The starting design is a 123-residue nanobody modelled against a DUF4258 domain-containing protein from Cyanobacteriota. Every structure and effect described here is computed rather than measured.

Target sequence: MKTTRYFEEFASRKHPEVDREWIKPVLERPVKTEKQANNRISYWGNVEGAGGRVLRVITLEDGETVHNAYFDRNFFRRQQRGEEPK

Starting design: EVQLVESGGGVVQPGGSLRLSCAASGFTFSENRMYWYRQAAGIERELIASIFPGGIPYYVDSVKGRFTISRDNSENTMYLQMNSLRAEDTGLYYCASHGEGGVSISASAMKYWGQGTLVTVSS

Backbone model:
Amino acid sequence: MKTTRYFEEFASRKHPEVDREWIKPVLERPVKTEKQANNRISYWGNVEGAGGRVLRVITLEDGETVHNAYFDRNFFRRQQRGEEPK
Amino acid sequence: EVQLVESGGGVVQPGGSLRLSCAASGFTFSENRMYWYRQAAGIERELIASIFPGGIPYYVDSVKGRFTISRDNSENTMYLQMNSLRAEDTGLYYCASHGEGGVSISASAMKYWGQGTLVTVSS
Repeated sequence: MKTTRYFEEFASRKHPEVDREWIKPVLERPVKTEKQANNRISYWGNVEGAGGRVLRVITLEDGETVHNAYFDRNFFRRQQRGEEPK
Repeated sequence: EVQLVESGGGVVQPGGSLRLSCAASGFTFSENRMYWYRQAAGIERELIASIFPGGIPYYVDSVKGRFTISRDNSENTMYLQMNSLRAEDTGLYYCASHGEGGVSISASAMKYWGQGTLVTVSS
């Protein structure tokens, strides 16, 4: 898994509850993918090992290099209400 | 059996245009990121562009602004529109995919390859 310096030095420390093994499945089979204004790519996916919570993974433009990962509570709440189905 | 079949290659003058197609079968095309690679003589295959299932494109710097990748999931077909072609664009153009379960954009990570279509840009 390719990562940015920011991910290794800051993002993983800020979100210690995120298991790195959860990242690849979200990248491979996201429920939603979105290109951000800064050209980074966001991926959202449900994580079985975390009670079905939604992990948001952010990569560089290449779609490969992981920059950030954290649980997106707002997306999860919308998904449970049927407002962001899939 | 997965098949990727490229078409649309040919001979063109510098500054010209070509449109390549990649017809896919045997896997769930609409759920997979698809890739264009090219190989010049004596050089390893190099990534030039890719497209996510949802249509988000990615381009290497050398083709940004000149090439446009697109996909038609209902036809299981990916396209590469190549404009402002240069002599250095000459090569064999391949489409590729991981199949299911890939993230790396490295050529070694691709499970499926087409046979290639030749593009020659001659002055």

Residues are numbered sequentially along each chain, not by an antibody scheme. Much of the binder gathers around an acidic target loop, E61 to E64. From CDR1, R33 hydrogen-bonds to the backbone of target D62. Y58 of CDR2 rests on target E61 and D62, and framework K64 forms a salt bridge with target E61. In CDR3, S104 and the backbone of I105 hydrogen-bond to target E64. Outside this loop, binder V103 meets the target's helical L27 and E28, while CDR2 reaches its strands, placing F52 on target Y43 and I56 on target E34 and K35.

## Candidate 1: I105L

I105L alters the CDR3 residue whose backbone bonds to target E64. All told, the variant is predicted to bind much like the starting design, which remains the incumbent. L105 keeps the hydrogen bond, which needs no particular side chain, and adds packing against target D62 and E64 without evident benefit.

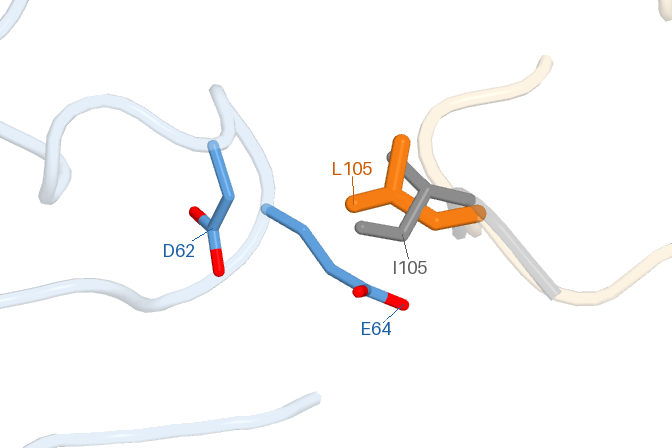
I105L beside target D62 and E64, with the old side chain in gray, the new one in orange and target residues in blue. Only one of the repeated predictions is pictured each time, with dashes for its possible hydrogen bonds; a bond that most other predictions lack is treated as absent in the text.

## Candidate 2: I56Y

I56Y puts an aromatic ring where isoleucine lies against target E34 and K35. The computed call is far worse, and the mutation is dropped. No reliable pose emerges, possibly because tyrosine is too bulky to sit against this strand.

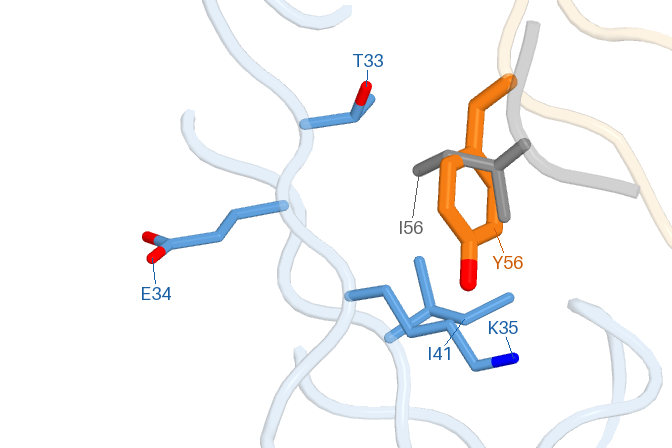
I56Y with target T33, E34, K35 and I41.

## Candidate 3: G54E

G54E adds an acidic side chain at a CDR2 position with no consistent target contact. Predicted binding improves, and this candidate becomes the incumbent. E54 only grazes target T33. Reaching that polar strand residue may help, but so light a contact does not fully explain the gain.

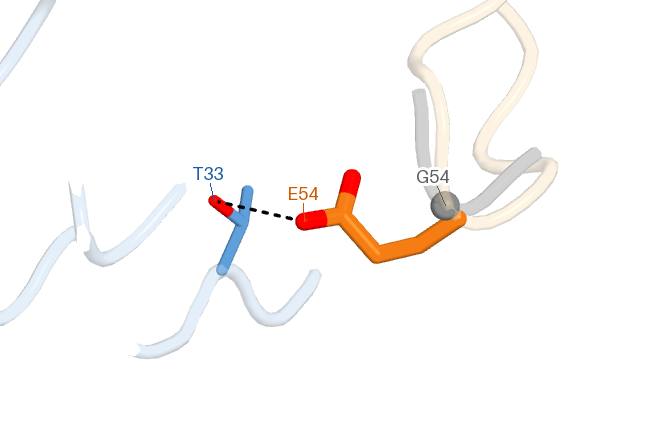
G54E beside target T33.

## Candidate 4: I56L

I56L moves the branch point of a side chain that now covers target T33, E34 and K35. Relative to the incumbent, it is predicted to disfavor complex formation and is not kept. L56 lies on target K35 and I41 instead. Binder F52 gains target I41 and the G102 backbone bonds to target E28, while binder V103 loses E28. Isoleucine's shape probably fits the strand better.

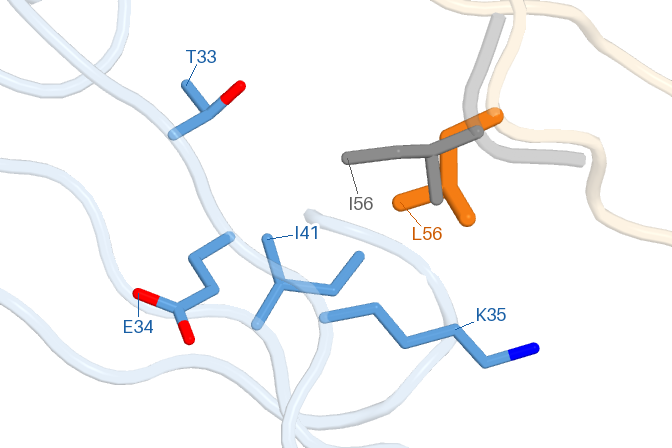
I56L with target T33, E34, K35 and I41.

## Candidate 5: E54A

E54A trims the glutamate that brushes target T33 to a methyl group. Once it is introduced, the nanobody is expected to be a weaker binder, so E54 stays. A54 makes no lasting contact, which suggests that the earlier gain depends on glutamate's length or charge and not simply on replacing glycine.

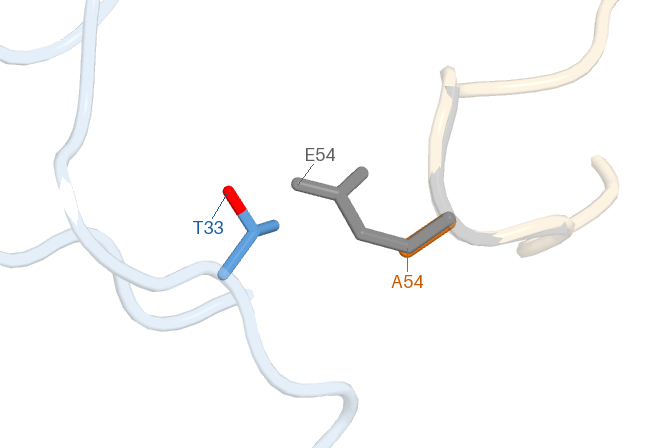
E54A beside target T33.

## Candidate 6: S104T

S104T adds a methyl group to the CDR3 serine that hydrogen-bonds to target E64. This variant is predicted to bind far less tightly than the incumbent and is set aside. It cannot be placed on the target with confidence. Since threonine retains a hydroxyl, crowding or a changed loop conformation is the likelier cause.

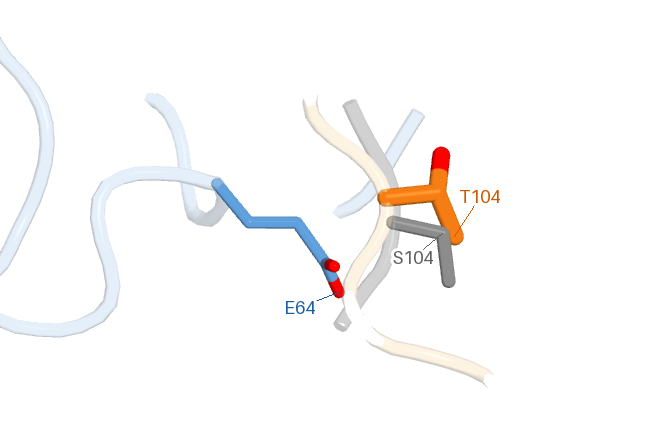
S104T beside target E64.

## Candidate 7: Y58F

Y58F removes the hydroxyl from the ring resting on target E61 and D62. Overall, the variant is modelled as binding much more weakly, and tyrosine is retained. F58 touches the same residues, so the contacts do not explain the loss. The hydroxyl may suit these acidic surroundings better than a bare ring edge does.

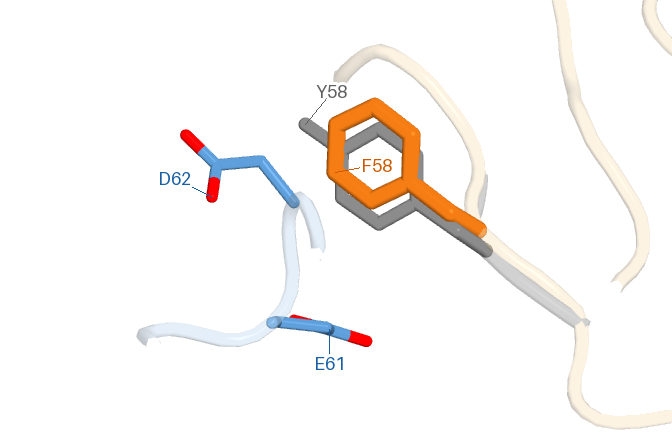
Y58F with target E61 and D62.

## Candidate 8: Y58R

Y58R exchanges the ring on target E61 and D62 for a flexible, positively charged side chain. The predicted verdict is far worse, and the incumbent stands. The complex has no well-defined pose. Although arginine complements the loop's charge, it apparently cannot stand in for tyrosine's flat, rigid shape.

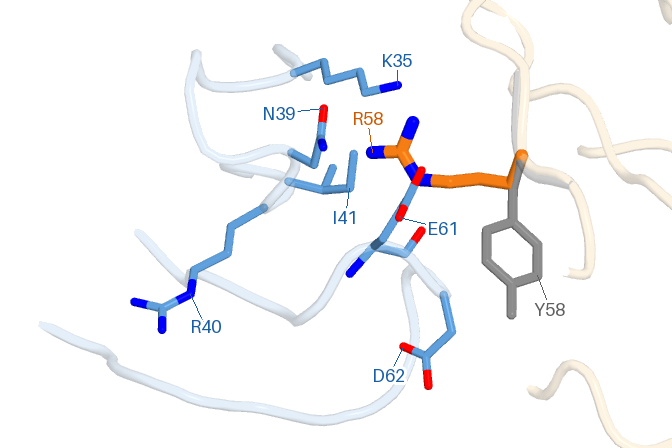
Y58R laid onto the earlier design's pose, with target K35, I41, E61 and D62 among the residues drawn.

## Candidate 9: Y58A

Y58A cuts the tyrosine on target E61 and D62 back to a methyl group. Computed binding worsens, and the mutation is discarded. The binder adopts a different pose, with A58 against target P30, suggesting that tyrosine helps hold the original orientation.

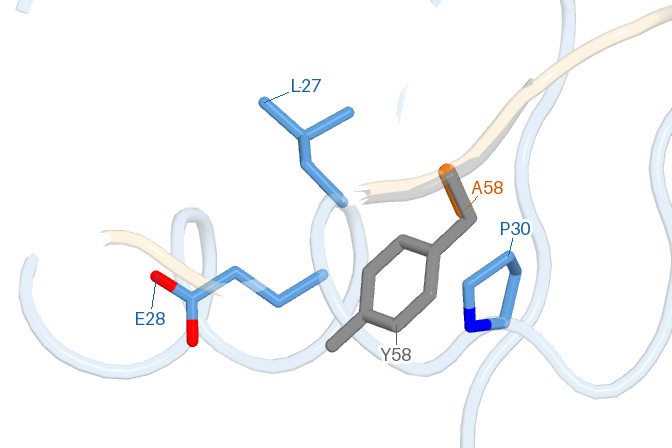
Y58A with the old binder laid onto the new pose, near target L27, E28 and P30.

## Candidate 10: R33Q

R33Q puts a shorter, neutral side chain in place of the CDR1 arginine bonded to the backbone of target D62. Compared with the incumbent, it seems in the prediction to strongly disfavor complex formation, and R33 stays. No dependable pose is found. Glutamine can donate hydrogen bonds, but may lack the reach or charge this acidic region calls for.

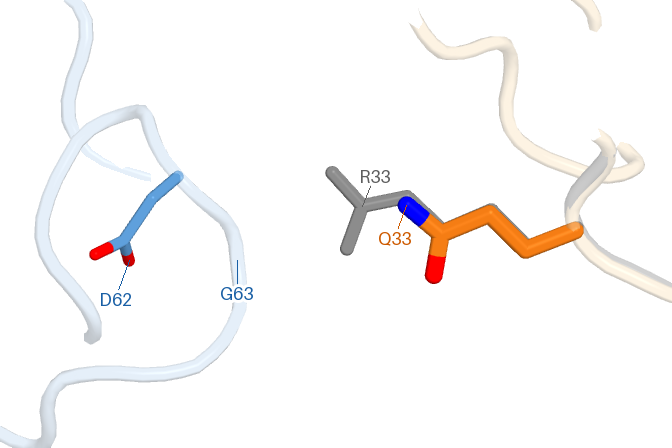
R33Q superposed on the earlier design's pose, with target D62 and G63.

## Candidate 11: I56Y

I56Y is now made alongside E54, where isoleucine contacts target T33, E34 and K35. With it in place, the nanobody is predicted to become a far weaker binder, and I56 is kept. The pose is again uncertain, consistent with a site that has little room for a ring on either background.

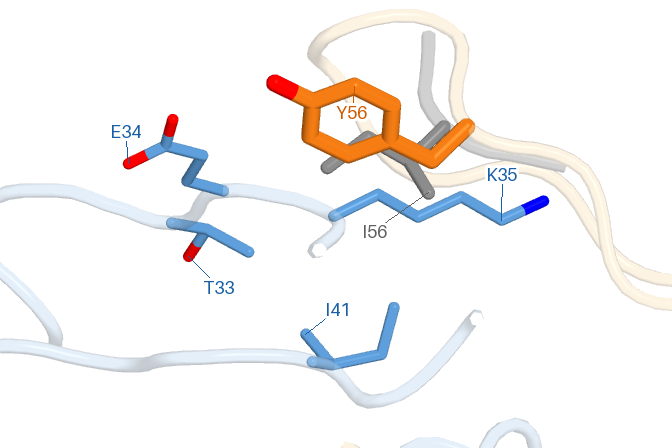
I56Y with target T33, E34, K35 and I41.

## Candidate 12: I105L

I105L is repeated on the G54E incumbent, whose I105 both touches target E64 and bonds to it through the backbone. This variant is expected to bind more tightly, making G54E/I105L the incumbent. L105 keeps those contacts and extends to target D62, although binder K64 loses its salt bridge to target E61 and binder V103 leaves target E28. Broader packing may help, but leucine makes the same contacts in candidate 1 without a gain. Its benefit appears to depend on E54, for reasons the contacts leave open.

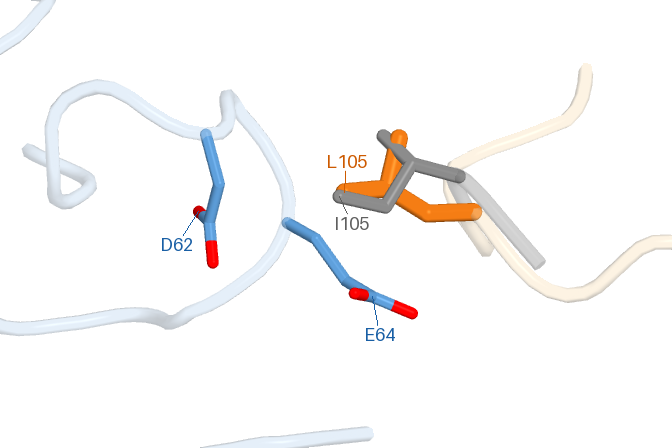
I105L with target D62 and E64.

## Candidate 13: G101K

G101K places a long, basic side chain on a CDR3 glycine that only skims target E28 and R29. On balance, the variant is computed to bind far more weakly and is not carried forward. It yields no trustworthy pose. Lysine might crowd the interface, repel target R29 or prevent a backbone turn that glycine allows.

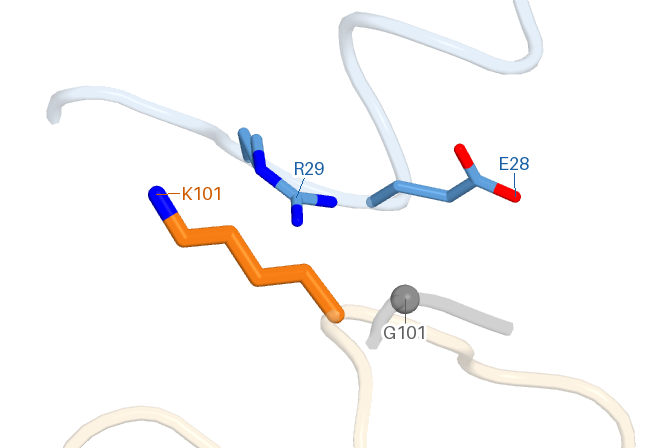
G101K laid onto the earlier design's pose, beside target E28 and R29.

## Candidate 14: F52L

F52L replaces the CDR2 ring lying on target I41 and Y43 with a smaller aliphatic group. The computed call is far better, and F52L/G54E/I105L becomes the incumbent.

L52 keeps both partners while the surrounding contacts shift. Binder R33 trades its bond to the backbone of target D62 for bonds to the backbones of L27 and G63, and binder E54 settles against target T33. Binder I56 loses target E34, and binder V103 loses target E64. Leucine plausibly covers the same hydrophobic patch while letting its neighbors seat more favorably.

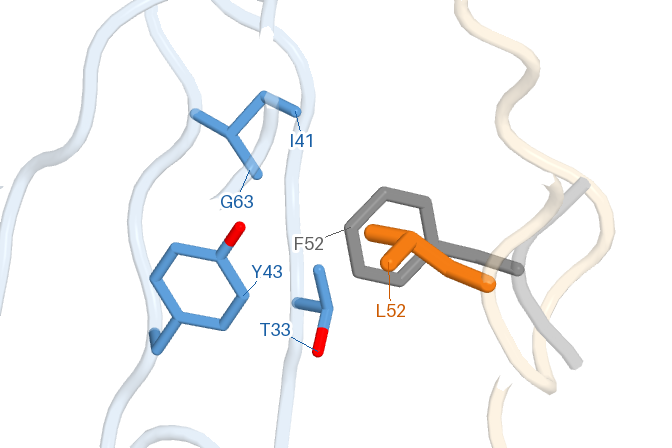
F52L with target T33, I41, Y43 and G63.

## Candidate 15: Y58G

Y58G removes the whole side chain resting on target E61 and D62. Predicted binding worsens sharply, and the incumbent is unchanged. The binder has no convincing placement, probably because the tyrosine's packing is gone and perhaps also because glycine loosens the backbone.

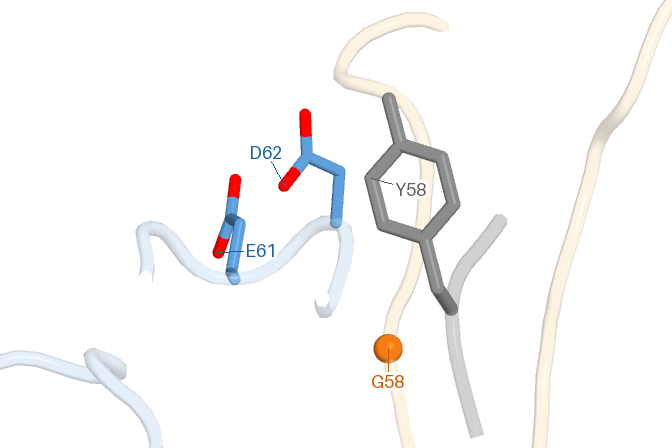
Y58G with target E61 and D62.

## Candidate 16: Y58A

Y58A is made on the current incumbent, where tyrosine still meets target E61 and D62. Relative to that design, it is predicted to disfavor complex formation heavily and is rejected. Unlike candidate 9, it finds no credible alternative pose. L52 and L105 apparently cannot compensate for the missing tyrosine.

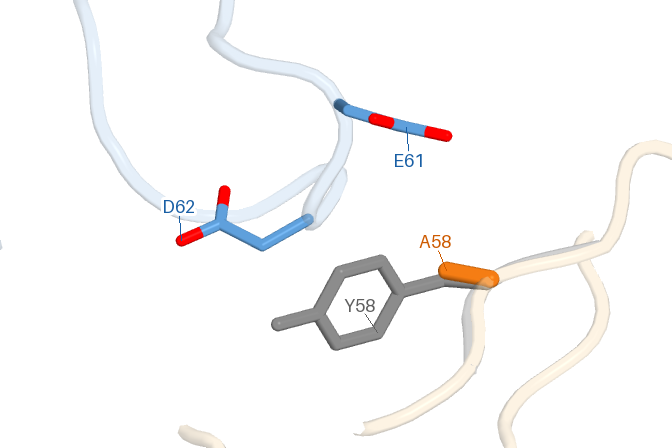
Y58A superposed on the earlier design's pose, with target E61 and D62.

## Candidate 17: R33L

R33L substitutes a hydrophobic side chain for the arginine now bonded to the backbones of target L27 and G63. Once it is introduced, the nanobody is modelled as a much weaker binder, so arginine remains. The pose is unresolved. Leucine's side chain cannot hydrogen-bond, and together with R33Q this points to a need for a long, charged donor.

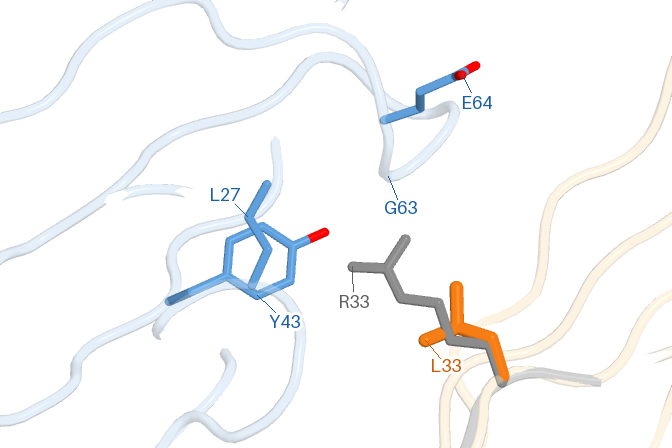
R33L laid onto the earlier design's pose, with target L27, Y43, G63 and E64.

## Candidate 18: L105F

L105F enlarges the residue that lies against target D62 and E64 and bonds to E64 through its backbone. The variant is predicted to bind far less tightly than the incumbent, and leucine is kept. F105 preserves those contacts, but hydrogen bonds from binder S104 to target E64 and from the binder G102 backbone to target E28 disappear. The ring may fit only by displacing the rest of CDR3.

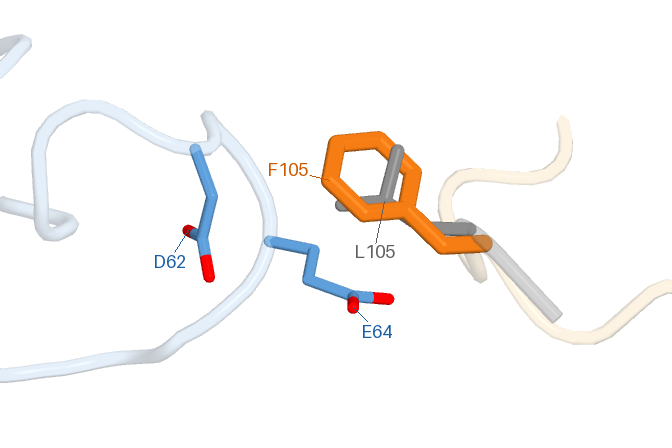
L105F with target D62 and E64.

## Candidate 19: Y58R

Y58R again replaces the tyrosine on target E61 and D62, this time with L52 and L105 present. All told, the variant is expected to bind far more weakly and is dropped. As before, no reliable pose results, supporting the inference that opposite charge is no substitute for tyrosine here.

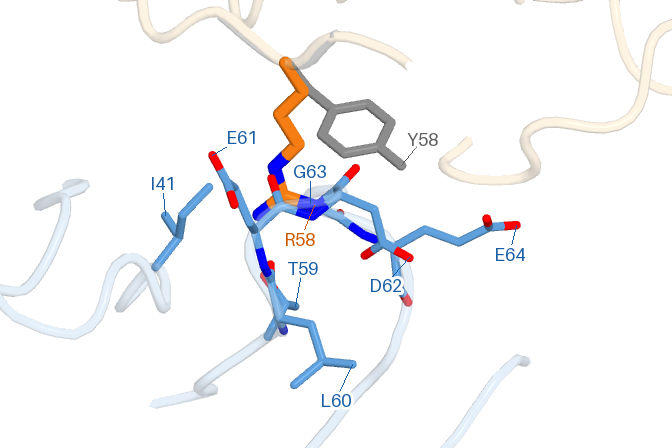
Y58R superposed on the earlier design's pose, with target I41 and T59 through E64.

## The final design and what the target favors

The best design overall is candidate 14, F52L/G54E/I105L, which is predicted to bind far better than the starting design and has a confidently modelled interface.

Final sequence: EVQLVESGGGVVQPGGSLRLSCAASGFTFSENRMYWYRQAAGIERELIASILPEGIPYYVDSVKGRFTISRDNSENTMYLQMNSLRAEDTGLYYCASHGEGGVSLSASAMKYWGQGTLVTVSS

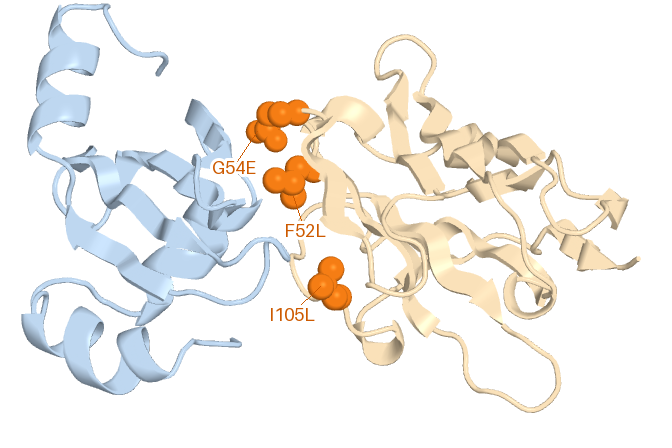
The whole final complex, with the target in pale blue, the binder in pale orange and the side chains changed by F52L/G54E/I105L as orange spheres.

At the target's acidic loop, the predictions favor specific shapes and hydrogen bonds. Binder position 58 needs tyrosine against target E61 and D62, since phenylalanine, arginine, alanine and glycine all fare worse. Position 33 favors arginine, which bridges the backbones of target L27 and G63, over glutamine or leucine. Serine at 104 supplies a small donor to target E64, and leucine at 105 covers target D62 and E64, though its advantage over isoleucine appears only with E54 present.

On the target's strands, the predictions favor medium-sized aliphatic side chains: leucine at binder position 52 on target I41 and Y43, and isoleucine at 56 on target K35 and I41. Glutamate is preferred to glycine or alanine at 54, and in the final model it hydrogen-bonds to target T33.

In that model, binder E31, N32 and E100 also make polar contacts with target R29, binder K64 pairs with target E61, and binder G102 and V103 engage target E28 and L27, respectively. These positions are not varied, so their importance is untested.

The predictions argue against extra bulk in CDR3, as in G101K, S104T and L105F, and against tyrosine at 56 or phenylalanine at 52. They also caution against assuming that a conservative mutation is harmless: moving a branch at 56, removing a hydroxyl at 58 or adding a methyl at 104 each weakens predicted binding to this target.